Researcher: The site on this actinomycete acyl carrier protein mixes exposed hydrophobic side chains with many acidic ones. How can a binder cover the greasy patches without stranding charges away from water? Ours is a 92-residue helical minibinder.

The target sequence is: MNQAVNQVVISDKVVAVIAGMFETSPDLLEWDMRLVDDLGLDSTSALELLMRIEDETGIEFDDDTLEQRHFETVGSLVGYTLDQLKG

The starting binder is: SSEREERLLRKLLLSTGRRGDGKVILKYLRIFRILLRMFIRRARRRGESREERREELREIKEKLEEIAEEYKDPELQEEIEEIIEEIDEYLR

Structure prediction before any mutation:
């Protein structure tokens, strides 16, 4: 089983969802970009973003582990999504 | 704005209600609660008055009350009531 390939696929999907939602290119998103300060995330867009990520990746987010810090950057949200993959 | 937030909440409940899974709706209400706390506690947006934010929260509260009346699931109603209580604490 190739978990590294699965992680790349999931990461690419999350980045694509973020790029589509904020009307930019996946190539322009960087890991340290801040979702609120740099991209303009707000309360309604954050919920919609999570729903789209779940739809595209098939990963179910866990309200017991999801925290405000997971919405800091592109990288923190991708990292949280990969953590839910469970290897 | 509160109108965008209402539209998203209704889209969420209509979408998941079509699938008939109260656990999914409850999960998203709990996530919405986390997000609401985050945005209540942050600095107000540029040009936003204290009264504008309070009015947005009142509109969200009214829509949550309408949703609670529409659904008969006790766990959903309890979660919505918890969210409303948090809004009411802010509005005091």
């Amino acid at each position: 089983m190739n978990q590294a390939v699965n992680q790349v696929v999931i990461s690419d999907k999350v980045v694509a969802v973020i790029a589509g939602m904020f009307e930019t290119s996946p190539d322009l998103l960087e890991w340290d970009m801040r979702l609120v300060d740099d991209l303009g995330l707000d309360s309604t867009s954050a919920l919609e973003l999570l729903m789209r990520i779940e739809d595209e990746t098939g990963i179910e987010f866990d309200d017991d582990t999801l925290e405000q810090r997971h919405f800091e950057t592109v990288g923190s949200l991708v990292g949280y999504t990969l953590d839910q993959l469970k290897g | 704005s509160s109108e965008r937030e209402e539209r998203l909440l209704r889209k969420l409940l209509l979408s998941t209600g079509r699938r008939g899974d109260g656990k999914v709706i409850l999960k998203y209400l709990r996530i919405f609660r986390i997000l609401l706390r985050m945005f209540i506690r942050r600095a107000r947006r540029r040009g936003e008055s204290r009264e504008e934010r309070r009015e947005e929260l009142r509109e969200i509260k009214e829509k949550l009350e309408e949703i609670a009346e529409e659904y008969k699931d006790p766990e959903l109603q309890e979660e919505i009531e918890e969210i409303i209580e948090e809004i009411d604490e802010y509005l005091r």

Modeller: Every structure and every change in binding here comes from computation, with no measurement to confirm it. The binder's first two helices make most of the contact. Each design makes one swap in the binder and is compared with the running best, initially the starting sequence.

Researcher: Take R30V, on helix 2, where the arginine rests against target D63.

Modeller: It is predicted to weaken binding, so R30 stays. The variant has no reliable docked position. Losing a long, positive side chain beside an acid may be the cost.

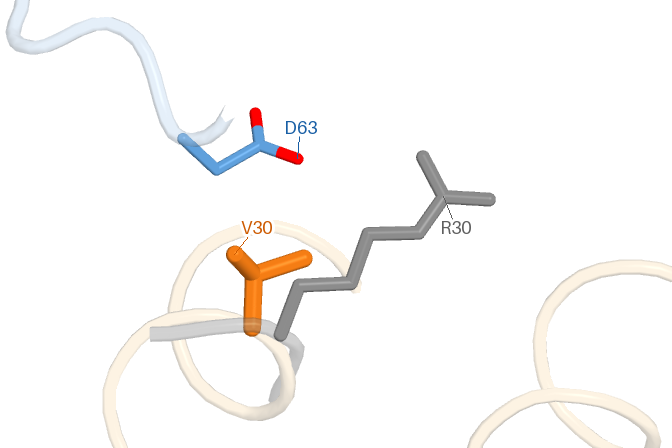
R30V overlaid on the earlier design's pose near target D63, with the old side chain gray, the new one orange and target residues blue. These views use one predicted model apiece and draw its polar contacts as dashes; the description keeps to bonds found in a majority of the models.

Researcher: What about R45E? That helix 2 arginine has no consistent contact with the target.

Modeller: The swap is predicted to strengthen binding and joins the running best. The glutamate has no consistent partner either, so contacts don't explain the gain.

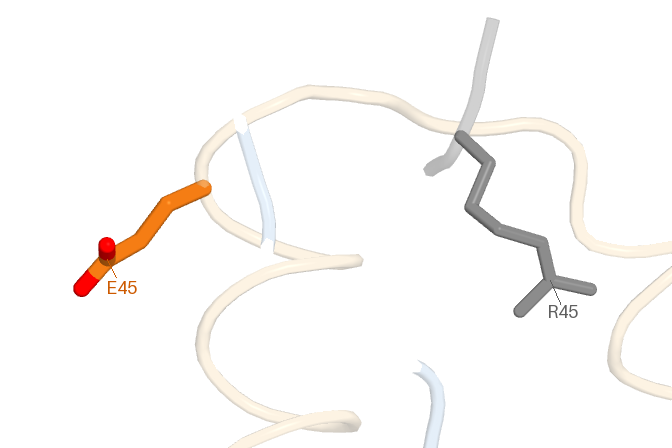
R45E, with the old binder overlaid on the new pose and no target residue close enough to draw.

Researcher: On helix 3, I60 just grazes target S43 and T44. What does I60N do?

Modeller: Predicted binding is about the same, and I60 stays. The asparagine makes no lasting contact, while binder R30 gains a salt bridge to target D63. So light a touch probably contributes little.

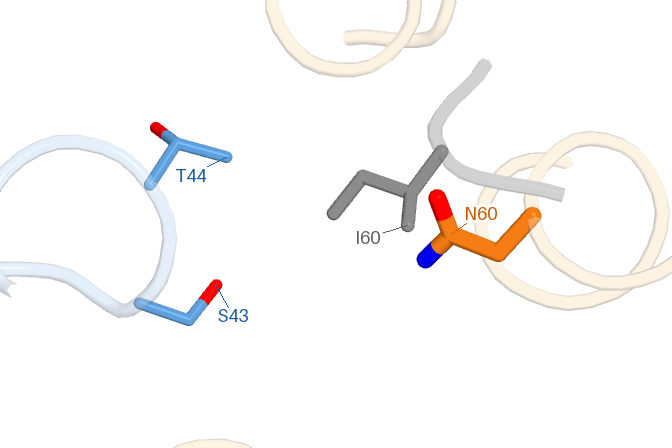
I60N beside target S43 and T44.

Researcher: L8, on helix 1, lies against target E48. And with L8F?

Modeller: No real change in stability is predicted, so leucine remains. The ring also lies against E48, suggesting room for extra bulk but no reward for it.

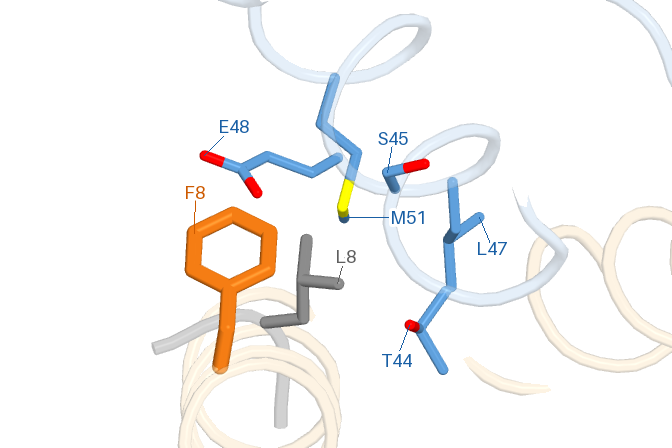
L8F among target T44, S45, L47, E48 and M51.

Researcher: R42, on helix 2, touches target V36 and forms a salt bridge with D37. How does R42D fare?

Modeller: It is predicted to destabilize the complex and is dropped. Both contacts vanish. Aspartate is probably too short to cover V36, and its charge would repel D37.

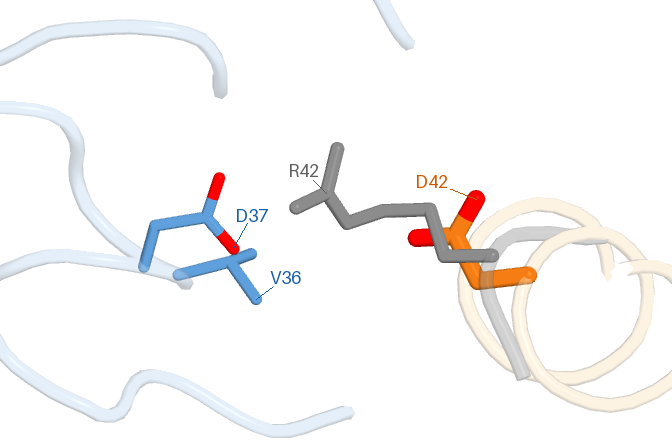
R42D near target V36 and D37.

Researcher: I31V removes one carbon from a helix 2 residue that sits against target D63 and L66. Does that register?

Modeller: Yes, it is predicted to weaken binding, and we keep I31. Valine touches target L47 and L66 but no longer D63, so it likely fills this space less completely.

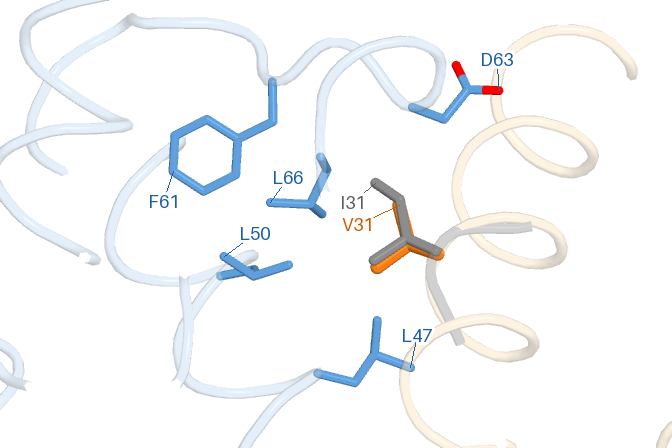
I31V amid target L47, L50, F61, D63 and L66.

Researcher: One helical turn along, I34 leans on target E67. What happens with I34R?

Modeller: This is predicted to strengthen binding greatly, and R34 enters the running best. It hydrogen-bonds to the backbone of target D63 and L66 and lies along L66. Arginine's reach and hydrogen-bond donors probably suit the exposed carbonyls of this stretch. Binder Y28 and I31 also gain contact with target L47, and binder F32 with target T44, although binder K27 loses its hydrogen bond to the target's F61 backbone.

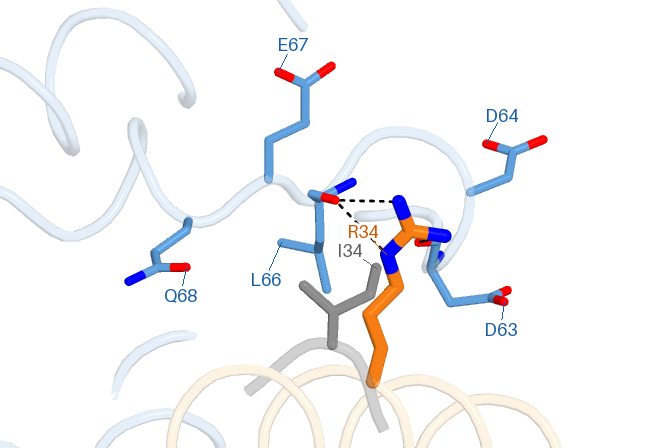
I34R alongside target D63, D64, L66, E67 and Q68.

Researcher: Y28, on helix 2, covers target L47, M51 and E54, and hydrogen-bonds to E54. What of Y28G?

Modeller: The complex is predicted to be greatly destabilized, so tyrosine stays. Glycine only brushes L47, and binder R30 loses touch with target D63. Removing the side chain likely uncovers the hydrophobic patch, and glycine also tends to loosen helices.

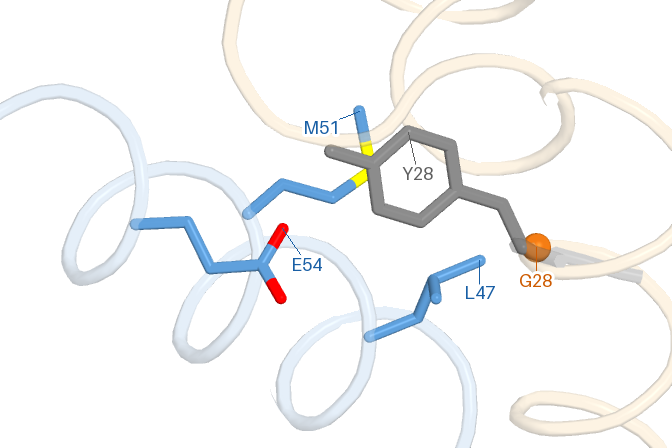
Y28G facing target L47, M51 and E54.

Researcher: Its neighbour K27 forms a salt bridge with target E54. How does K27R compare?

Modeller: Binding is predicted to hold level, and K27 is retained. Arginine keeps the bridge, touches target E60 and hydrogen-bonds to the F61 backbone. The shared positive charge may matter more than those extras.

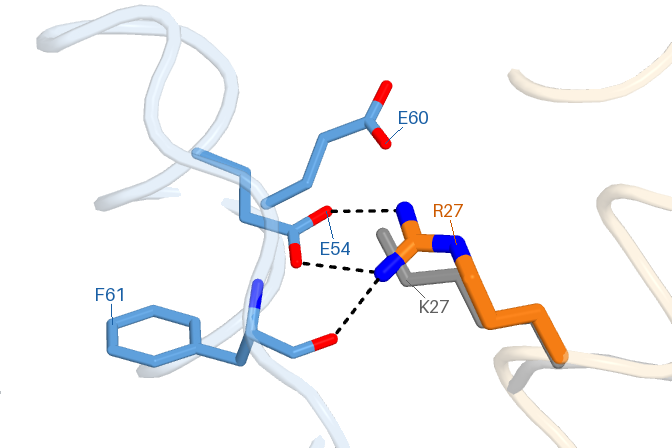
K27R with target E54, E60 and F61.

Researcher: On helix 1, R4 pairs with target D42 in a salt bridge. What about R4Q?

Modeller: It makes little predicted difference, and R4 remains. Glutamine loses the bridge and only skims target E48. Water may readily substitute for that ion pair.

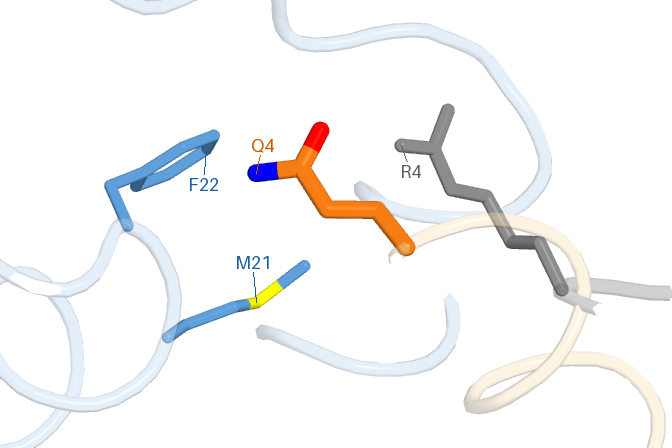
R4Q, with the old binder overlaid on the new pose and target M21 and F22 drawn.

Researcher: Consider Y28R, replacing the tyrosine that spans target L47, M51 and E54.

Modeller: Predicted stability is essentially unchanged, so the running best keeps Y28. Arginine retains only the M51 contact. Unlike glycine, it has a long stem, which may provide enough cover here.

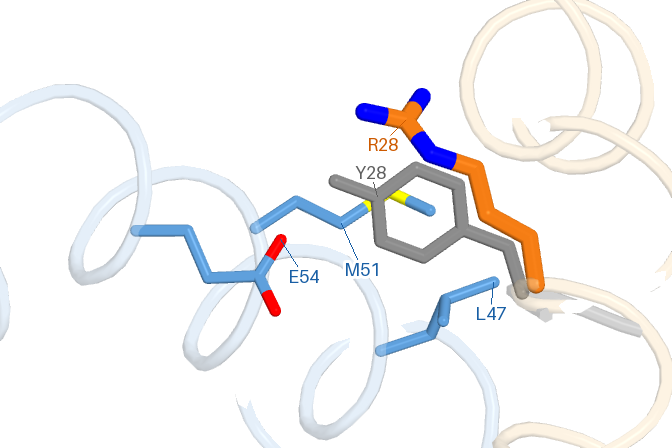
Y28R opposite target L47, M51 and E54.

Researcher: And R42I, in place of the arginine that meets target V36 and D37?

Modeller: Binding is predicted to be much as before, and R42 stays. Isoleucine gives up the salt bridge but contacts target V36 and Q68. Taken with R42D, this suggests that positive charge is optional if V36 stays covered and no acid faces D37.

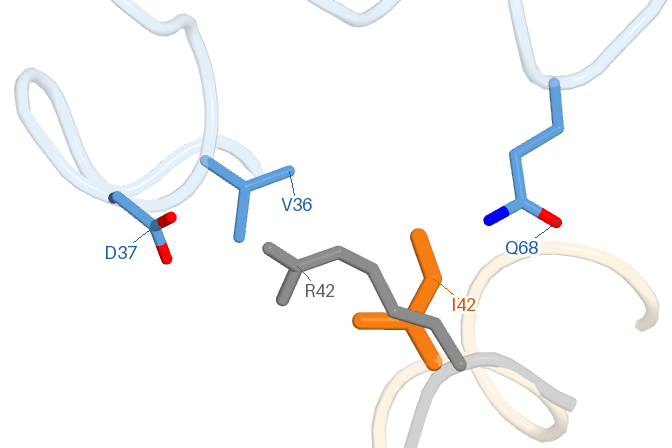
R42I near target V36, D37 and Q68.

Researcher: In the running best, E5 on helix 1 only grazes target T44. What does E5I bring?

Modeller: It is predicted to stabilize the complex and is carried forward. Isoleucine itself just brushes target T44 and L47. Nearby, the binder's S1 backbone gains a hydrogen bond to target T44, binder R4 bridges to target E48, and binder L8 trades target T44 for M51. Removing an acid may let helix 1 settle better against this acidic surface.

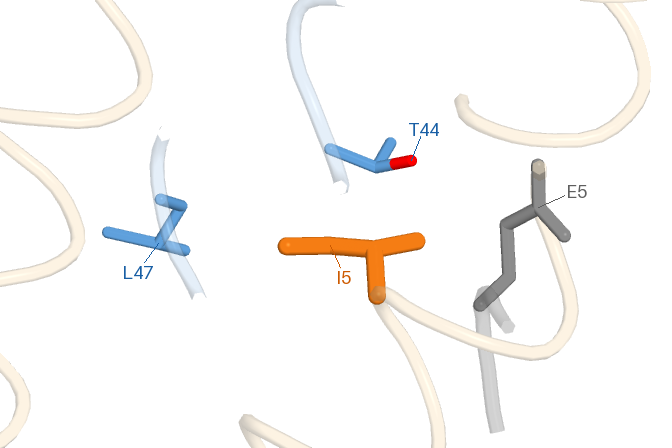
E5I beside target T44 and L47.

Researcher: With I5 in place, what does Y28R do? The tyrosine still covers target L47, M51 and E54, with its hydrogen bond to E54.

Modeller: Here it is predicted to weaken binding, and Y28 is kept. Arginine touches M51 and bridges to target D55. Binder L8 and I31 pick up target T44 and F61 respectively, but binder S1 loses its bond to T44, binder R4 leaves target T44 and S45, and binder K11 comes close to the similarly charged target R52. The swap may disturb the helix 1 arrangement that came with I5, so tolerance in one background need not transfer to another.

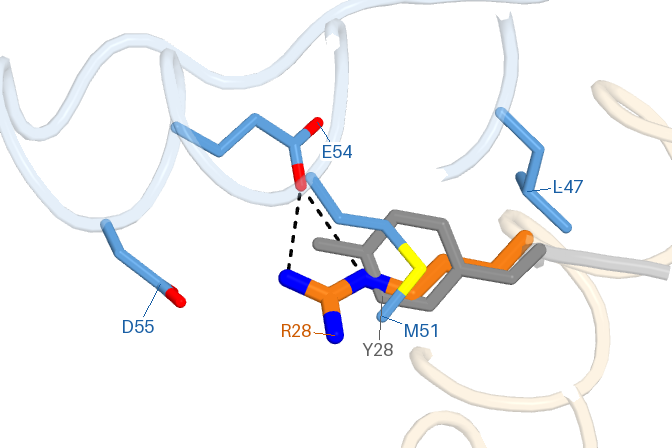
Y28R in the I5 background, with target L47, M51, E54 and D55.

Researcher: L35, on helix 2, nestles against target A46, L47 and F71. How about L35I?

Modeller: The prediction is for comparable binding, so leucine remains. Isoleucine keeps all three contacts and adds target S43, while binder I31 loses target L66. Either shape seems to suit this hydrophobic patch.

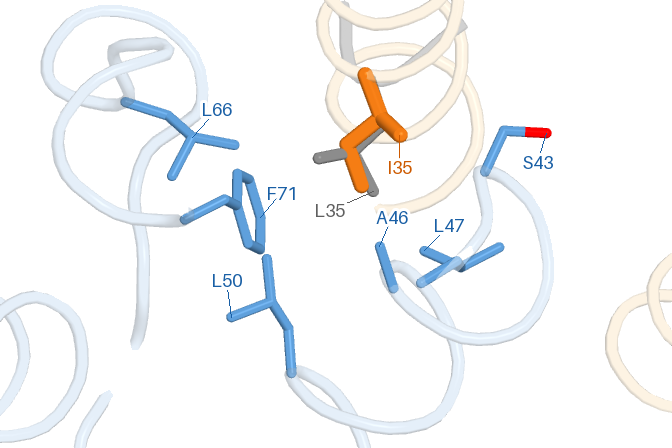
L35I among target S43, A46, L47, L50, L66 and F71.

Researcher: L8 now lies across target L47, E48 and M51. What follows from L8V?

Modeller: The swap is predicted to destabilize the complex and is set aside. Valine keeps L47 and E48 but misses M51. Binder I5 gains contact with target T44, while binder S1 loses its bond there and binder I31 loses target L47. Since phenylalanine was tolerated earlier, this position likely needs at least leucine's reach.

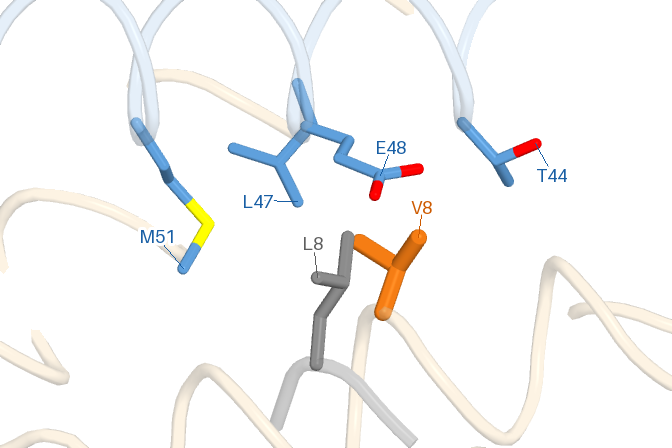
L8V near target T44, L47, E48 and M51.

Researcher: L14, on helix 1, has no regular target partner. What about L14D?

Modeller: No appreciable shift in binding is predicted, and L14 stays. Aspartate also makes no contact, so its charge is probably too remote to matter.

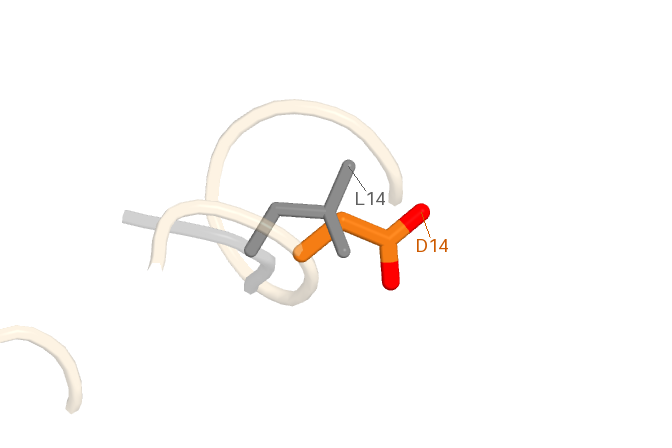
L14D, with no target residue near enough to draw.

Researcher: And I31E, where isoleucine now sits against target L47, D63 and L66?

Modeller: Binding is predicted to weaken sharply, so I31 is retained. No dependable pose emerges. Glutamate would presumably bury a charge between two leucines and next to an aspartate.

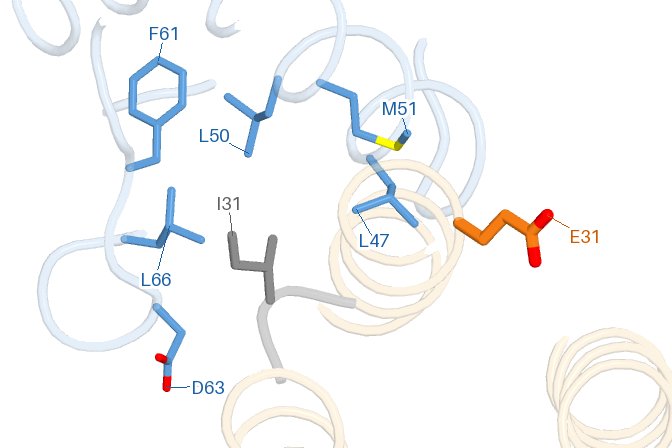
I31E overlaid on the earlier design's pose, amid target L47, L50, M51, F61, D63 and L66.

Researcher: Which design is best overall?

Modeller: The one combining R45E, I34R and E5I. It is predicted to bind far more strongly than the start, and its interface is modelled with confidence.

Its sequence is: SSERIERLLRKLLLSTGRRGDGKVILKYLRIFRRLLRMFIRRARERGESREERREELREIKEKLEEIAEEYKDPELQEEIEEIIEEIDEYLR

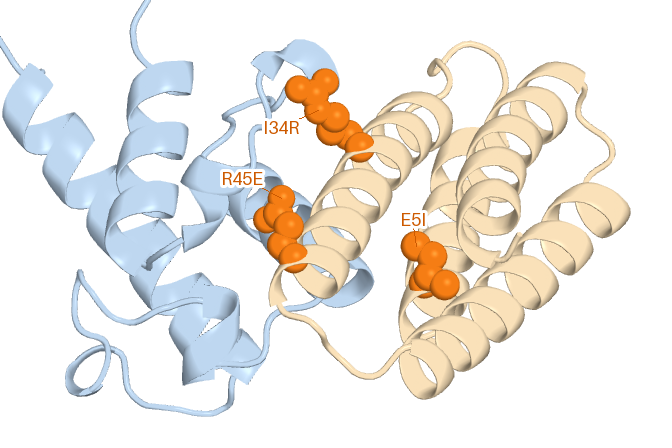
The whole final complex, with the target pale blue, the binder pale orange and side chains that differ from the start as orange spheres.

Researcher: So what does this target want from a binder?

Modeller: The predictions favor well-fitted hydrophobic cover over target L47, M51, L66 and F71. On the binder, that means leucine or something larger at 8, tyrosine at 28, isoleucine at 31, and leucine or isoleucine at 35. Binder F32, M38 and F39 extend that surface, though no swap tests them.

Around this patch, they favor arginine at binder position 34 to reach the target backbone at L66, arginine at 30 beside target D63, lysine or arginine at 27 for target E54, and arginine or isoleucine at 42 over target V36. Isoleucine is preferred to glutamate at 5, and glutamate to arginine at 45, the latter without a clear structural reason.

They disfavor shrinking binder positions 8, 28, 30 or 31, and placing acids at 31 or 42. An added salt bridge alone is no assurance of stronger predicted binding, especially if it costs hydrophobic cover.